# Nanobody substitutions against a DUF4250 protein

The target is a DUF4250 domain-containing protein from Bacteroidales.

Target sequence: MLPEIKGEKYMTVLPEDPMILFSFINTKLRDNYVSLDELCDDMHISKADLVAKLGSVGFEYNPQQNKFW

Starting nanobody, numbered sequentially along the chain: EVQLLESGGGEVQPGGSLRLSCAASGFTISELLMSWYRQAPGKQREWVSTIARDGATTYAESVKGRFTISRDNAKNTLYLQMSSLRAEDTAVYYCAALWNSKDSTDDYIYWGQGTLVTVKP

Modelled complex:
């Protein structure tokens, strides 16, 4: 999580619901981004937070398929 | 045919407890991400809790410490143990299953028909 105290605002709020989060992220990876890093950079999402959130429900990022599974 | 059938709803006093059940057929519940949702009158459906395929559990902040999701794989049944119930917990509770494919981008959410929980004032 990157706090606002650095003078930057994060424009994206991640859904608390893991089913919605999973579907949202995988759709974006499928349609708009070639990697998780590109997605996180463009959408201003903490990669660590996203990986931890989806990992808490058993999904891991597969770079060969560019999706969480 | 996939089916999810919720039961165990009813009326309860504030501070009381209920256990909801979701009997699943047509699939093995340990193979899917299983969740509880709820919908109060006039409000949007809200996520309550999830149990992952490996058994890890997560909860919405509003229910942490009061609700426990679990499953019995031998009975193919998902549970939600609710305690310290409050008026704001009054809702129809739904069981949901996320099916996804390792080899494709398709996913589906299967929904139960719901069971009503009423916490009396």
């Amino acid at each position: 999580m990157l706090p606002e105290i650095k003078g930057e605002k994060y424009m994206t709020v991640l859904p608390e619901d893991p089913m919605i989060l999973f579907s949202f992220i995988n759709t974006k990876l499928r349609d708009n981004y070639v990697s998780l890093d590109e997605l996180c950079d463009d959408m201003h999402i903490s990669k660590a937070d996203l990986v931890a959130k989806l990992g808490s429900v058993g999904f891991e990022y597969n770079p060969q398929q560019n999706k969480f599974w | 045919e996939v089916q999810l059938l919720e039961s165990g709803g009813g009326e309860v006093q504030p501070g009381g407890s209920l256990r909801l059940s979701c009997a699943a057929s047509g699939f093995t519940i340990s193979e899917l991400l299983m969740s509880w949702y709820r919908q109060a009158p006039g409000k949007q459906r809200e996520w309550v809790s999830t149990i992952a395929r490996d058994g890890a559990t997560t909860y919405a902040e509003s229910v942490k410490g009061r609700f426990t999701i679990s499953r019995d794989n031998a009975k193919n049944t998902l549970y939600l143990q609710m305690s310290s119930l409050r008026a704001e917990d009054t809702a129809v509770y739904y069981c949901a299953a996320l099916w996804n494919s390792k080899d494709s981008t398709d996913d589906y959410i299967y929904w139960g028909q719901g069971t009503l929980v009423t916490v009396k004032p």

All structures and effects described here are computational predictions, assessed at the binding interface, and none is measured.

## CDR3 and the target surface from Phe22 to Trp69

The first design changes the binder's Thr28 to Ala (CDR1), Thr57 to Ile (CDR2) and Asp107 to Trp (CDR3), and is predicted to impair binding. Neither threonine has a steady target contact, and Asp107 only grazes target Phe22 and Ser23. The variant cannot be placed reliably, so contacts offer no explanation. The starting nanobody remains the running best.

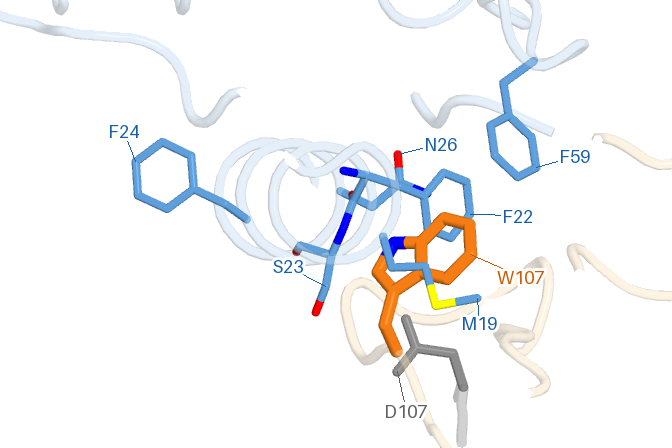
Asp107 to Trp, overlaid on the earlier pose near target Phe22 and Ser23, with the old side chain gray, the new one orange and the target blue. Here and below, any dashes link polar atoms that lie close in one sampled model; the text counts only contacts that most of the models share.

Asp54 to Asn in CDR2, with Thr105 to Asp and Asp107 to Trp in CDR3, is predicted to improve binding and becomes the running best. Trp107 rests against Phe22 and Ser23 on a target helix, Asp105 keeps the threonine's contact with target Arg30, and Asn54 newly brushes target Gly58. The broad indole plausibly covers the helix better than aspartate, but it is also present in the first design, so the accompanying substitutions matter.

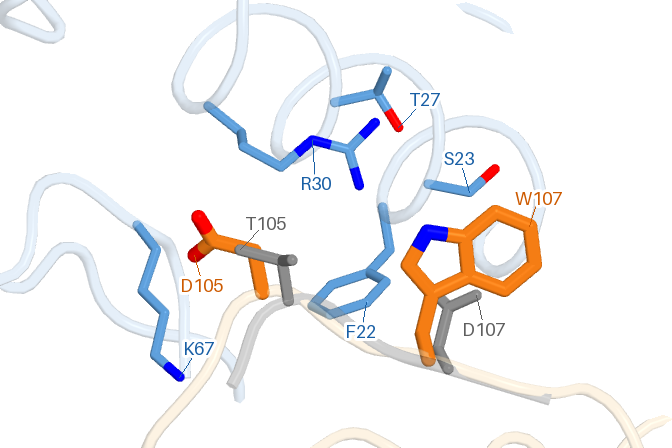
Asp107 to Trp and Thr105 to Asp, with target Phe22, Ser23 and Arg30.

With Ser101 to Arg in CDR3, the modelled interaction gets weaker. Ser101 makes a backbone hydrogen bond to Lys67 on a target strand. The variant's placement is uncertain, but a long side chain may fit this part of the loop poorly.

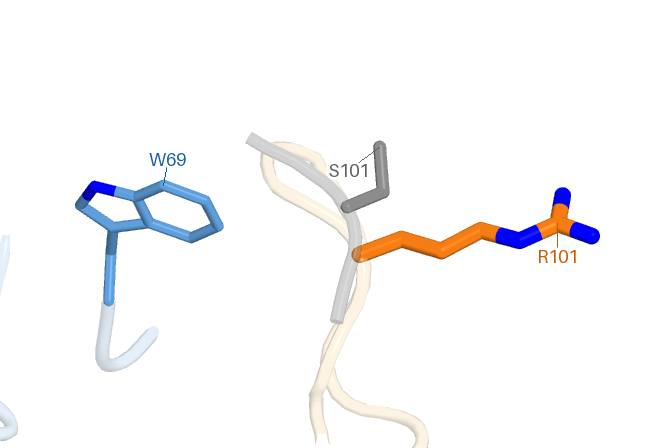
Ser101 to Arg, overlaid on the earlier pose beside target Trp69.

Ala96 to Leu with Ser101 to Trp is predicted to be severely damaging. In the running best, these CDR3 residues meet target Met19 and Lys67, respectively. Both substitutions add bulk, so crowding is possible, though there is no dependable model of the complex to confirm it.

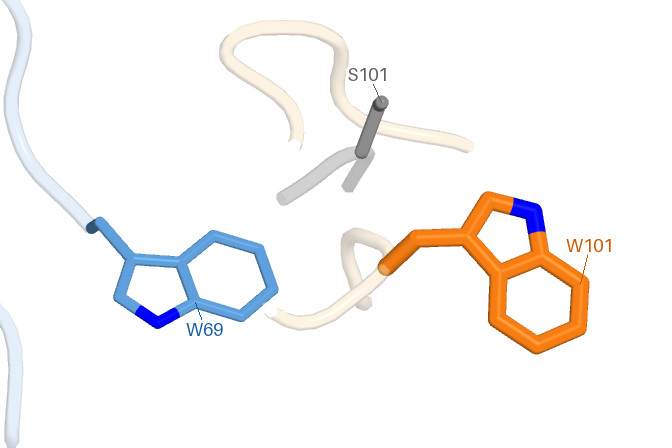
Ser101 to Trp, superposed on the earlier pose near target Trp69.

Changing Lys102 to Trp and Ser104 to Trp is predicted to impair binding. Both original residues form backbone hydrogen bonds to target Lys67, while Lys102 also bonds to target Gln65 and lies against Trp69. No reliable arrangement emerges, perhaps because the large rings disturb the loop shape behind those bonds.

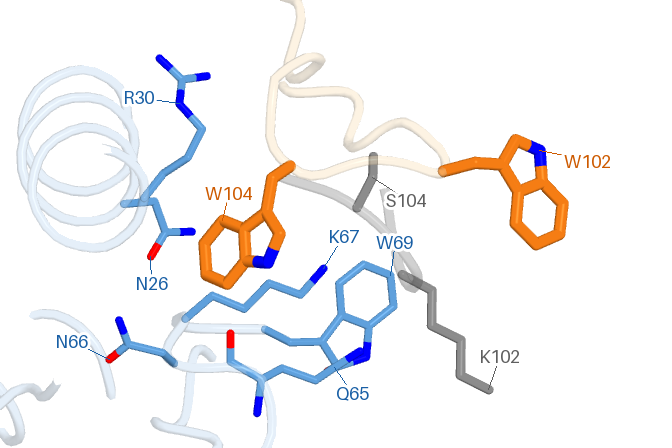
Lys102 to Trp and Ser104 to Trp, overlaid on the earlier pose with target Gln65, Lys67 and Trp69.

## Around target Val57, Phe59 and Trp69

Leu33 to His in CDR1 and Thr50 to Asn in CDR2 together weaken the modelled interaction. Leu33 sits among target Pro18, Met19, Val57 and Phe59. Histidine hydrogen-bonds to the Val57 backbone and touches Gly58 and Phe59, while binder residue 50 moves from target Pro18 to Val57. Binder Thr58 gains a contact, but Ser35, Ala52 and Arg53 lose contacts. Polar groups seem a poor exchange for packing on this hydrophobic patch.

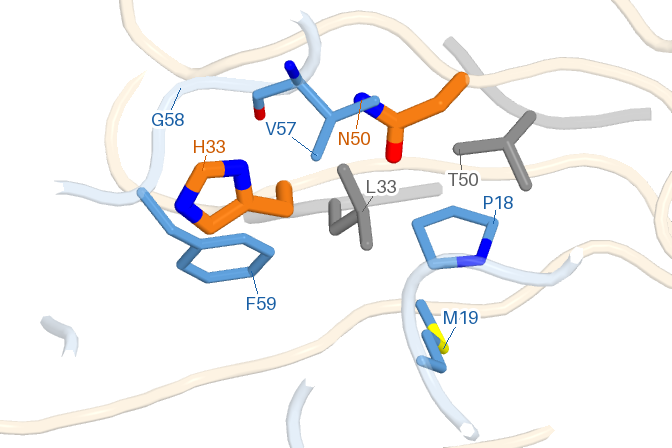
Leu33 to His and Thr50 to Asn, with target Pro18, Met19, Val57 and Phe59.

Lys102 to Arg alone is predicted to be damaging. The variant has no trustworthy placement, leaving the fate of the contacts with target Gln65, Lys67 and Trp69 unknown. Keeping the positive charge is apparently not enough.

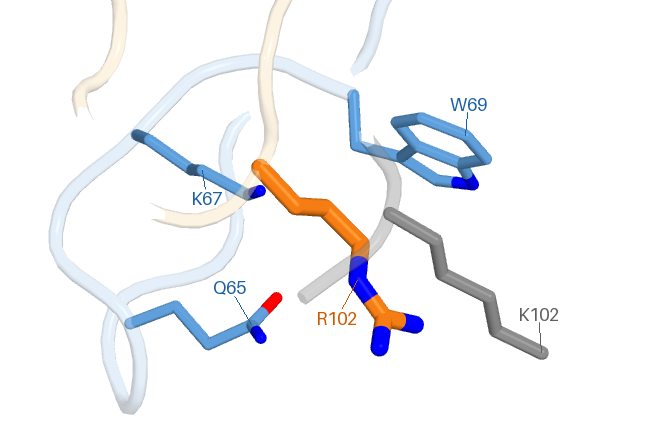
Lys102 to Arg, laid onto the earlier pose beside target Gln65, Lys67 and Trp69.

Asn100 to Val in CDR3 is predicted to be advantageous and is carried forward. Valine keeps the asparagine's contacts with target Phe22 and Trp69, reaches Phe59 and adds a backbone hydrogen bond to Trp69. A compact nonpolar side chain probably suits these aromatic rings, and its beta branch may favor the extended backbone needed to pair with the target strand.

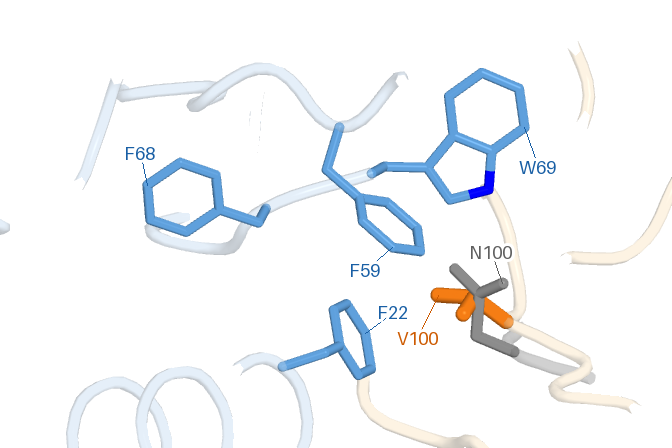
Asn100 to Val among target Phe22, Phe59 and Trp69.

The modelled interaction gets much weaker with Val100 to Ala, Lys102 to Pro and Asp103 to Tyr. Ala100 loses target Phe59 and the bond to Trp69. Pro102 still touches target Trp69 but loses the bonds to Gln65 and Lys67, consistent with proline's restricted backbone and missing amide hydrogen. Tyr103 gives up the aspartate's faint contact with that same pair. No single loss can be assigned the blame.

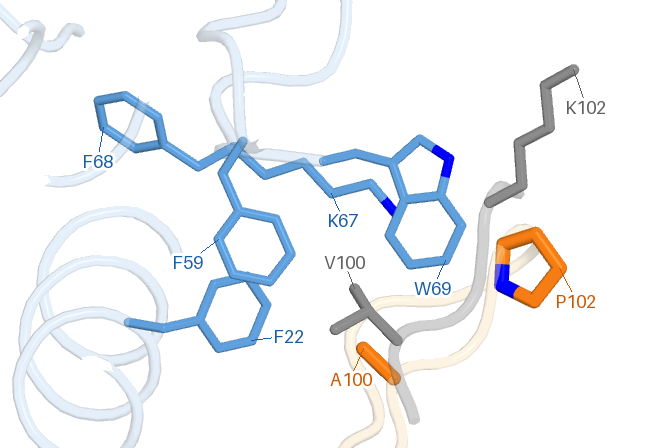
Val100 to Ala and Lys102 to Pro, with target Phe22, Phe59, Lys67 and Trp69.

## The interface rim and nearby loop residues

Arg53 to Phe in CDR2, with Ser104 to Gln and Trp107 to Leu, is predicted to impair binding greatly. In the running best, Arg53 bonds to the backbone of target Gly58 and leans on Phe59, and Ser104 bonds to target Lys67. Trp107 covers target Phe22, Ser23, Asn26 and Thr27, with a hydrogen bond to Ser23. The variant finds no convincing pose, so which contacts suffer is unclear.

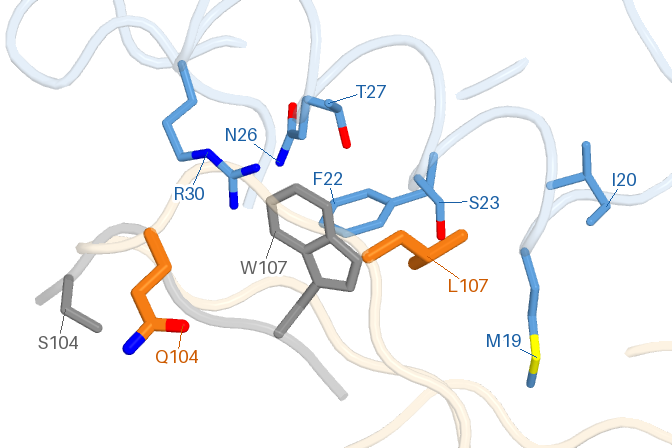
Trp107 to Leu and Ser104 to Gln, overlaid on the earlier pose near target Phe22, Ser23, Asn26 and Arg30.

Glu31 to Asp in CDR1 with Thr58 to Lys in CDR2 is predicted to be highly damaging. Glu31 has no steady partner, and Thr58 only skims target Pro18, Ser56 and Val57. These sparse contacts do not explain the drop, and the new complex is too uncertain to interpret.

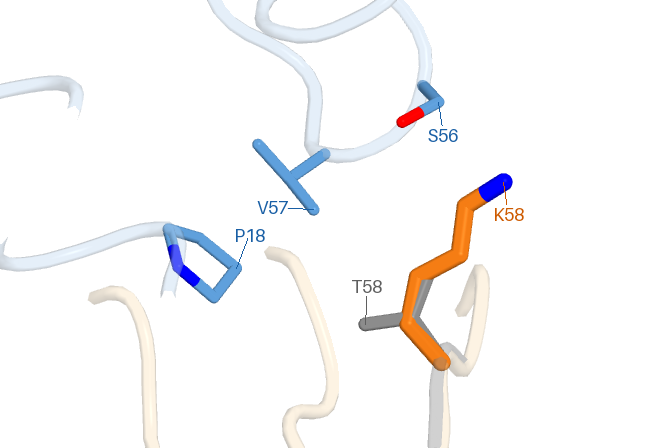
Thr58 to Lys, superposed on the earlier pose with target Pro18, Ser56 and Val57.

With Ile29 to Val in CDR1 and Tyr108 to Arg in CDR3, the modelled interaction gets much stronger, giving a new running best. Neither position contacts the target steadily, before or after. Elsewhere, binder Arg53 gains target Trp69, and framework Tyr37 loses target Met19. An indirect effect on loop shape is possible, but the contacts do not account for so large a gain.

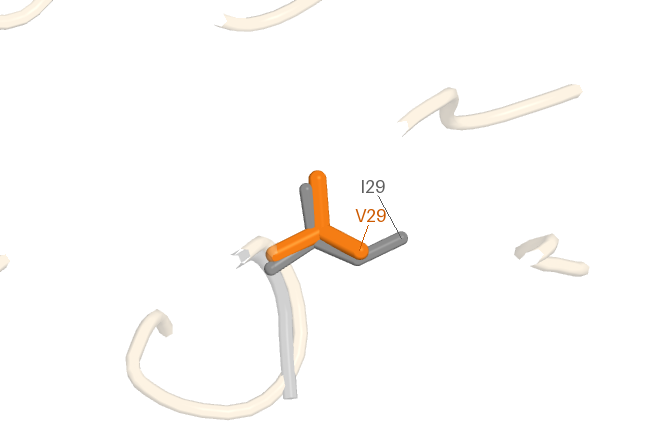
Ile29 to Val, with no target residue close enough to be drawn.

## The target's aromatic cluster and adjoining helix

Val100 to Leu is predicted to impair binding sharply. Leucine retains target Phe22 and Trp69 but loses Phe59 and the backbone bond to Trp69, and binder Arg53 also leaves Trp69. Both side chains are hydrophobic, so valine's shape appears to matter.

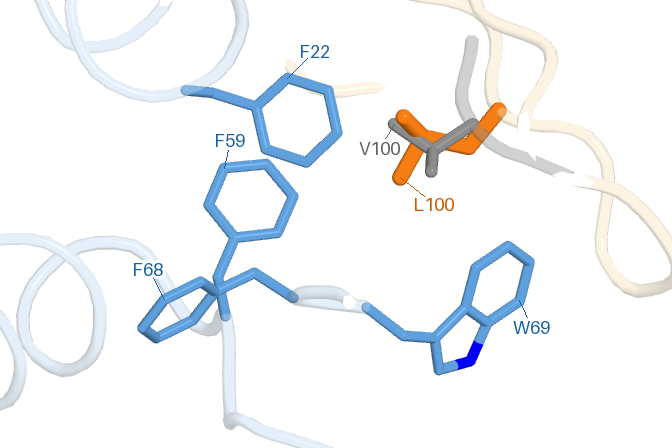
Val100 to Leu among target Phe22, Phe59 and Trp69.

Ala52 to Val in CDR2 with Ser104 to Trp makes the modelled interaction far weaker. Residue 52 stays on target Val57. Trp104 trades the serine's backbone bond for packing against target Phe22, Phe59, Lys67 and Trp69, and binder Asp105 gains a backbone bond to target Arg30. However, Val100 loses target Phe59 and its bond to Trp69, and Arg53 loses Trp69. The indole may compete for a surface the binder already uses.

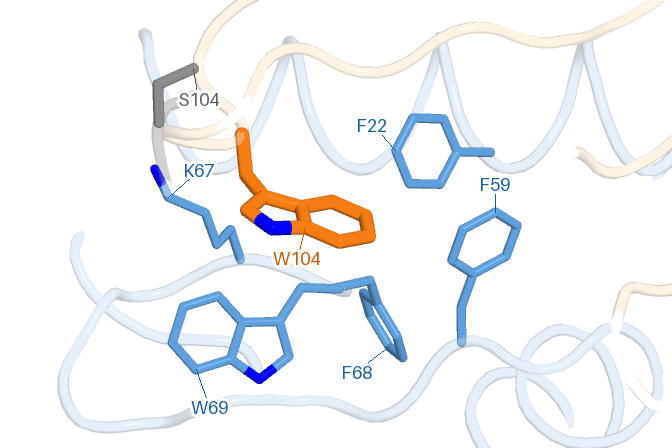
Ser104 to Trp, with the old binder laid onto the new pose near target Phe22, Phe59, Lys67 and Trp69.

Ser101 to Glu with Trp107 to His is predicted to be damaging. Glu101 preserves the backbone bond to target Lys67. The smaller His107 touches target Phe22 and hydrogen-bonds to Ser23, but no longer reaches Asn26 or Thr27. Binder Asp106 gains a salt bridge to target Arg30, while Val100 and Arg53 suffer the same losses as in the preceding design. The new polar contacts apparently do not compensate.

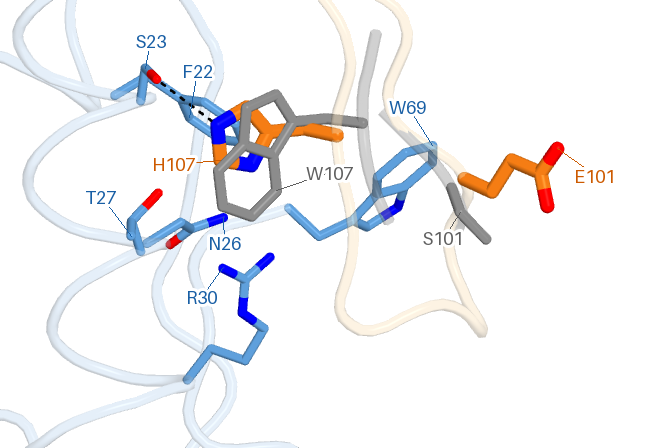
Trp107 to His and Ser101 to Glu, with target Phe22, Ser23, Asn26, Thr27 and Trp69.

Combining Ala52 to Tyr, Leu98 to Phe and Lys102 to His is predicted to impair binding severely. Ala52 normally meets target Val57, Leu98 in CDR3 nestles against target Met19, Phe22 and Phe59, and Lys102 holds the target strand. Rigid rings may not fit these sites, though the variant's binding geometry is unresolved.

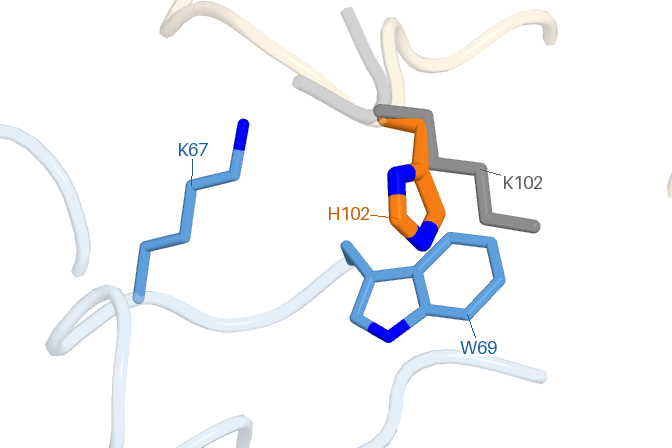
Lys102 to His beside target Lys67 and Trp69.

Trp107 to Leu on its own greatly weakens the modelled interaction. Leucine keeps target Phe22 and Ser23 but falls short of Asn26 and Thr27. Binder Leu98 and Val100 both lose target Phe59, Val100 loses its backbone bond, and framework Glu61 comes near the like charge of target Glu16. The indole thus seems to help seat the whole binder.

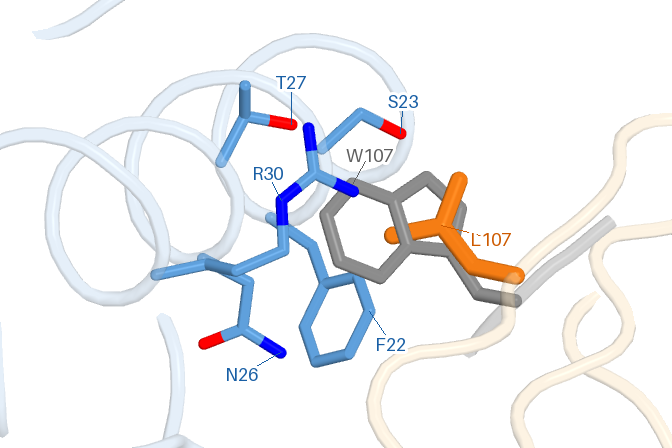
Trp107 to Leu, with target Phe22, Ser23, Asn26 and Thr27.

Arg53 to Thr is predicted to be damaging. Arginine lies against target Phe59 and Trp69, whereas threonine, probably too short, makes no steady contact. Binder Trp107 gains a hydrogen bond to target Ser23, but Val100 loses its bond to target Trp69.

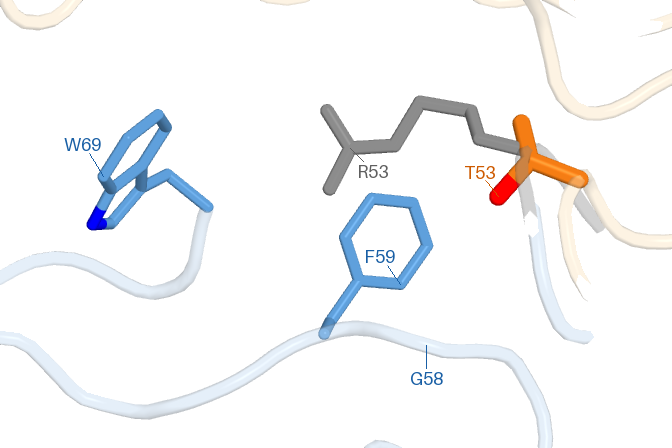
Arg53 to Thr near target Gly58, Phe59 and Trp69.

## The whole interface

The best design overall carries Ile29 to Val, Asp54 to Asn, Asn100 to Val, Thr105 to Asp, Asp107 to Trp and Tyr108 to Arg. Its interface is modelled with confidence, and its predicted binding is far better than that of the starting nanobody.

Final sequence: EVQLLESGGGEVQPGGSLRLSCAASGFTVSELLMSWYRQAPGKQREWVSTIARNGATTYAESVKGRFTISRDNAKNTLYLQMSSLRAEDTAVYYCAALWVSKDSDDWRIYWGQGTLVTVKP

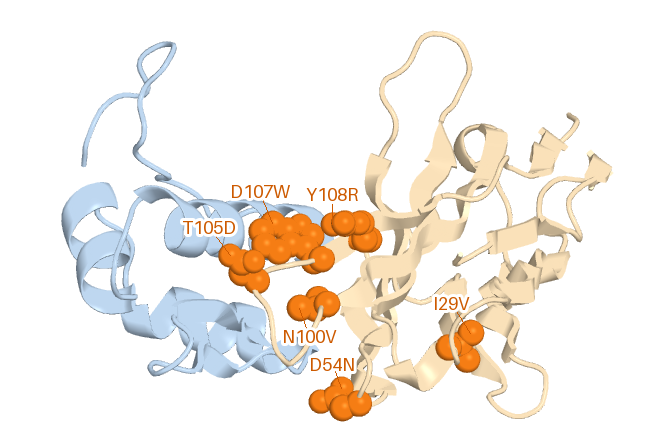
The final complex, with the target pale blue, the binder pale orange and side chains that differ from the start as orange spheres.

The predictions favor closely fitted nonpolar packing on target Met19, Phe22, Val57, Phe59 and Trp69. Single substitutions give the clearest support to three binder positions: a compact, beta-branched valine at 100, a broad tryptophan along the helix at 107, and a long arginine at 53 that reaches the aromatic rings. Binder Leu33, Ala52, Ala96, Leu98 and Ile109 complete the packing, while framework Tyr37 and Trp47 meet the target around Asp17.

They also favor keeping the binder's Ser101, Lys102 and Ser104, with their backbone bonds to target Lys67, and retaining Val29 and Arg108 as a pair, although their benefit is unexplained. They disfavor added bulk or proline in that bonded stretch, polar replacements facing the hydrophobic patch, smaller residues at 107, and new contacts that come at the cost of the backbone bond between binder Val100 and target Trp69.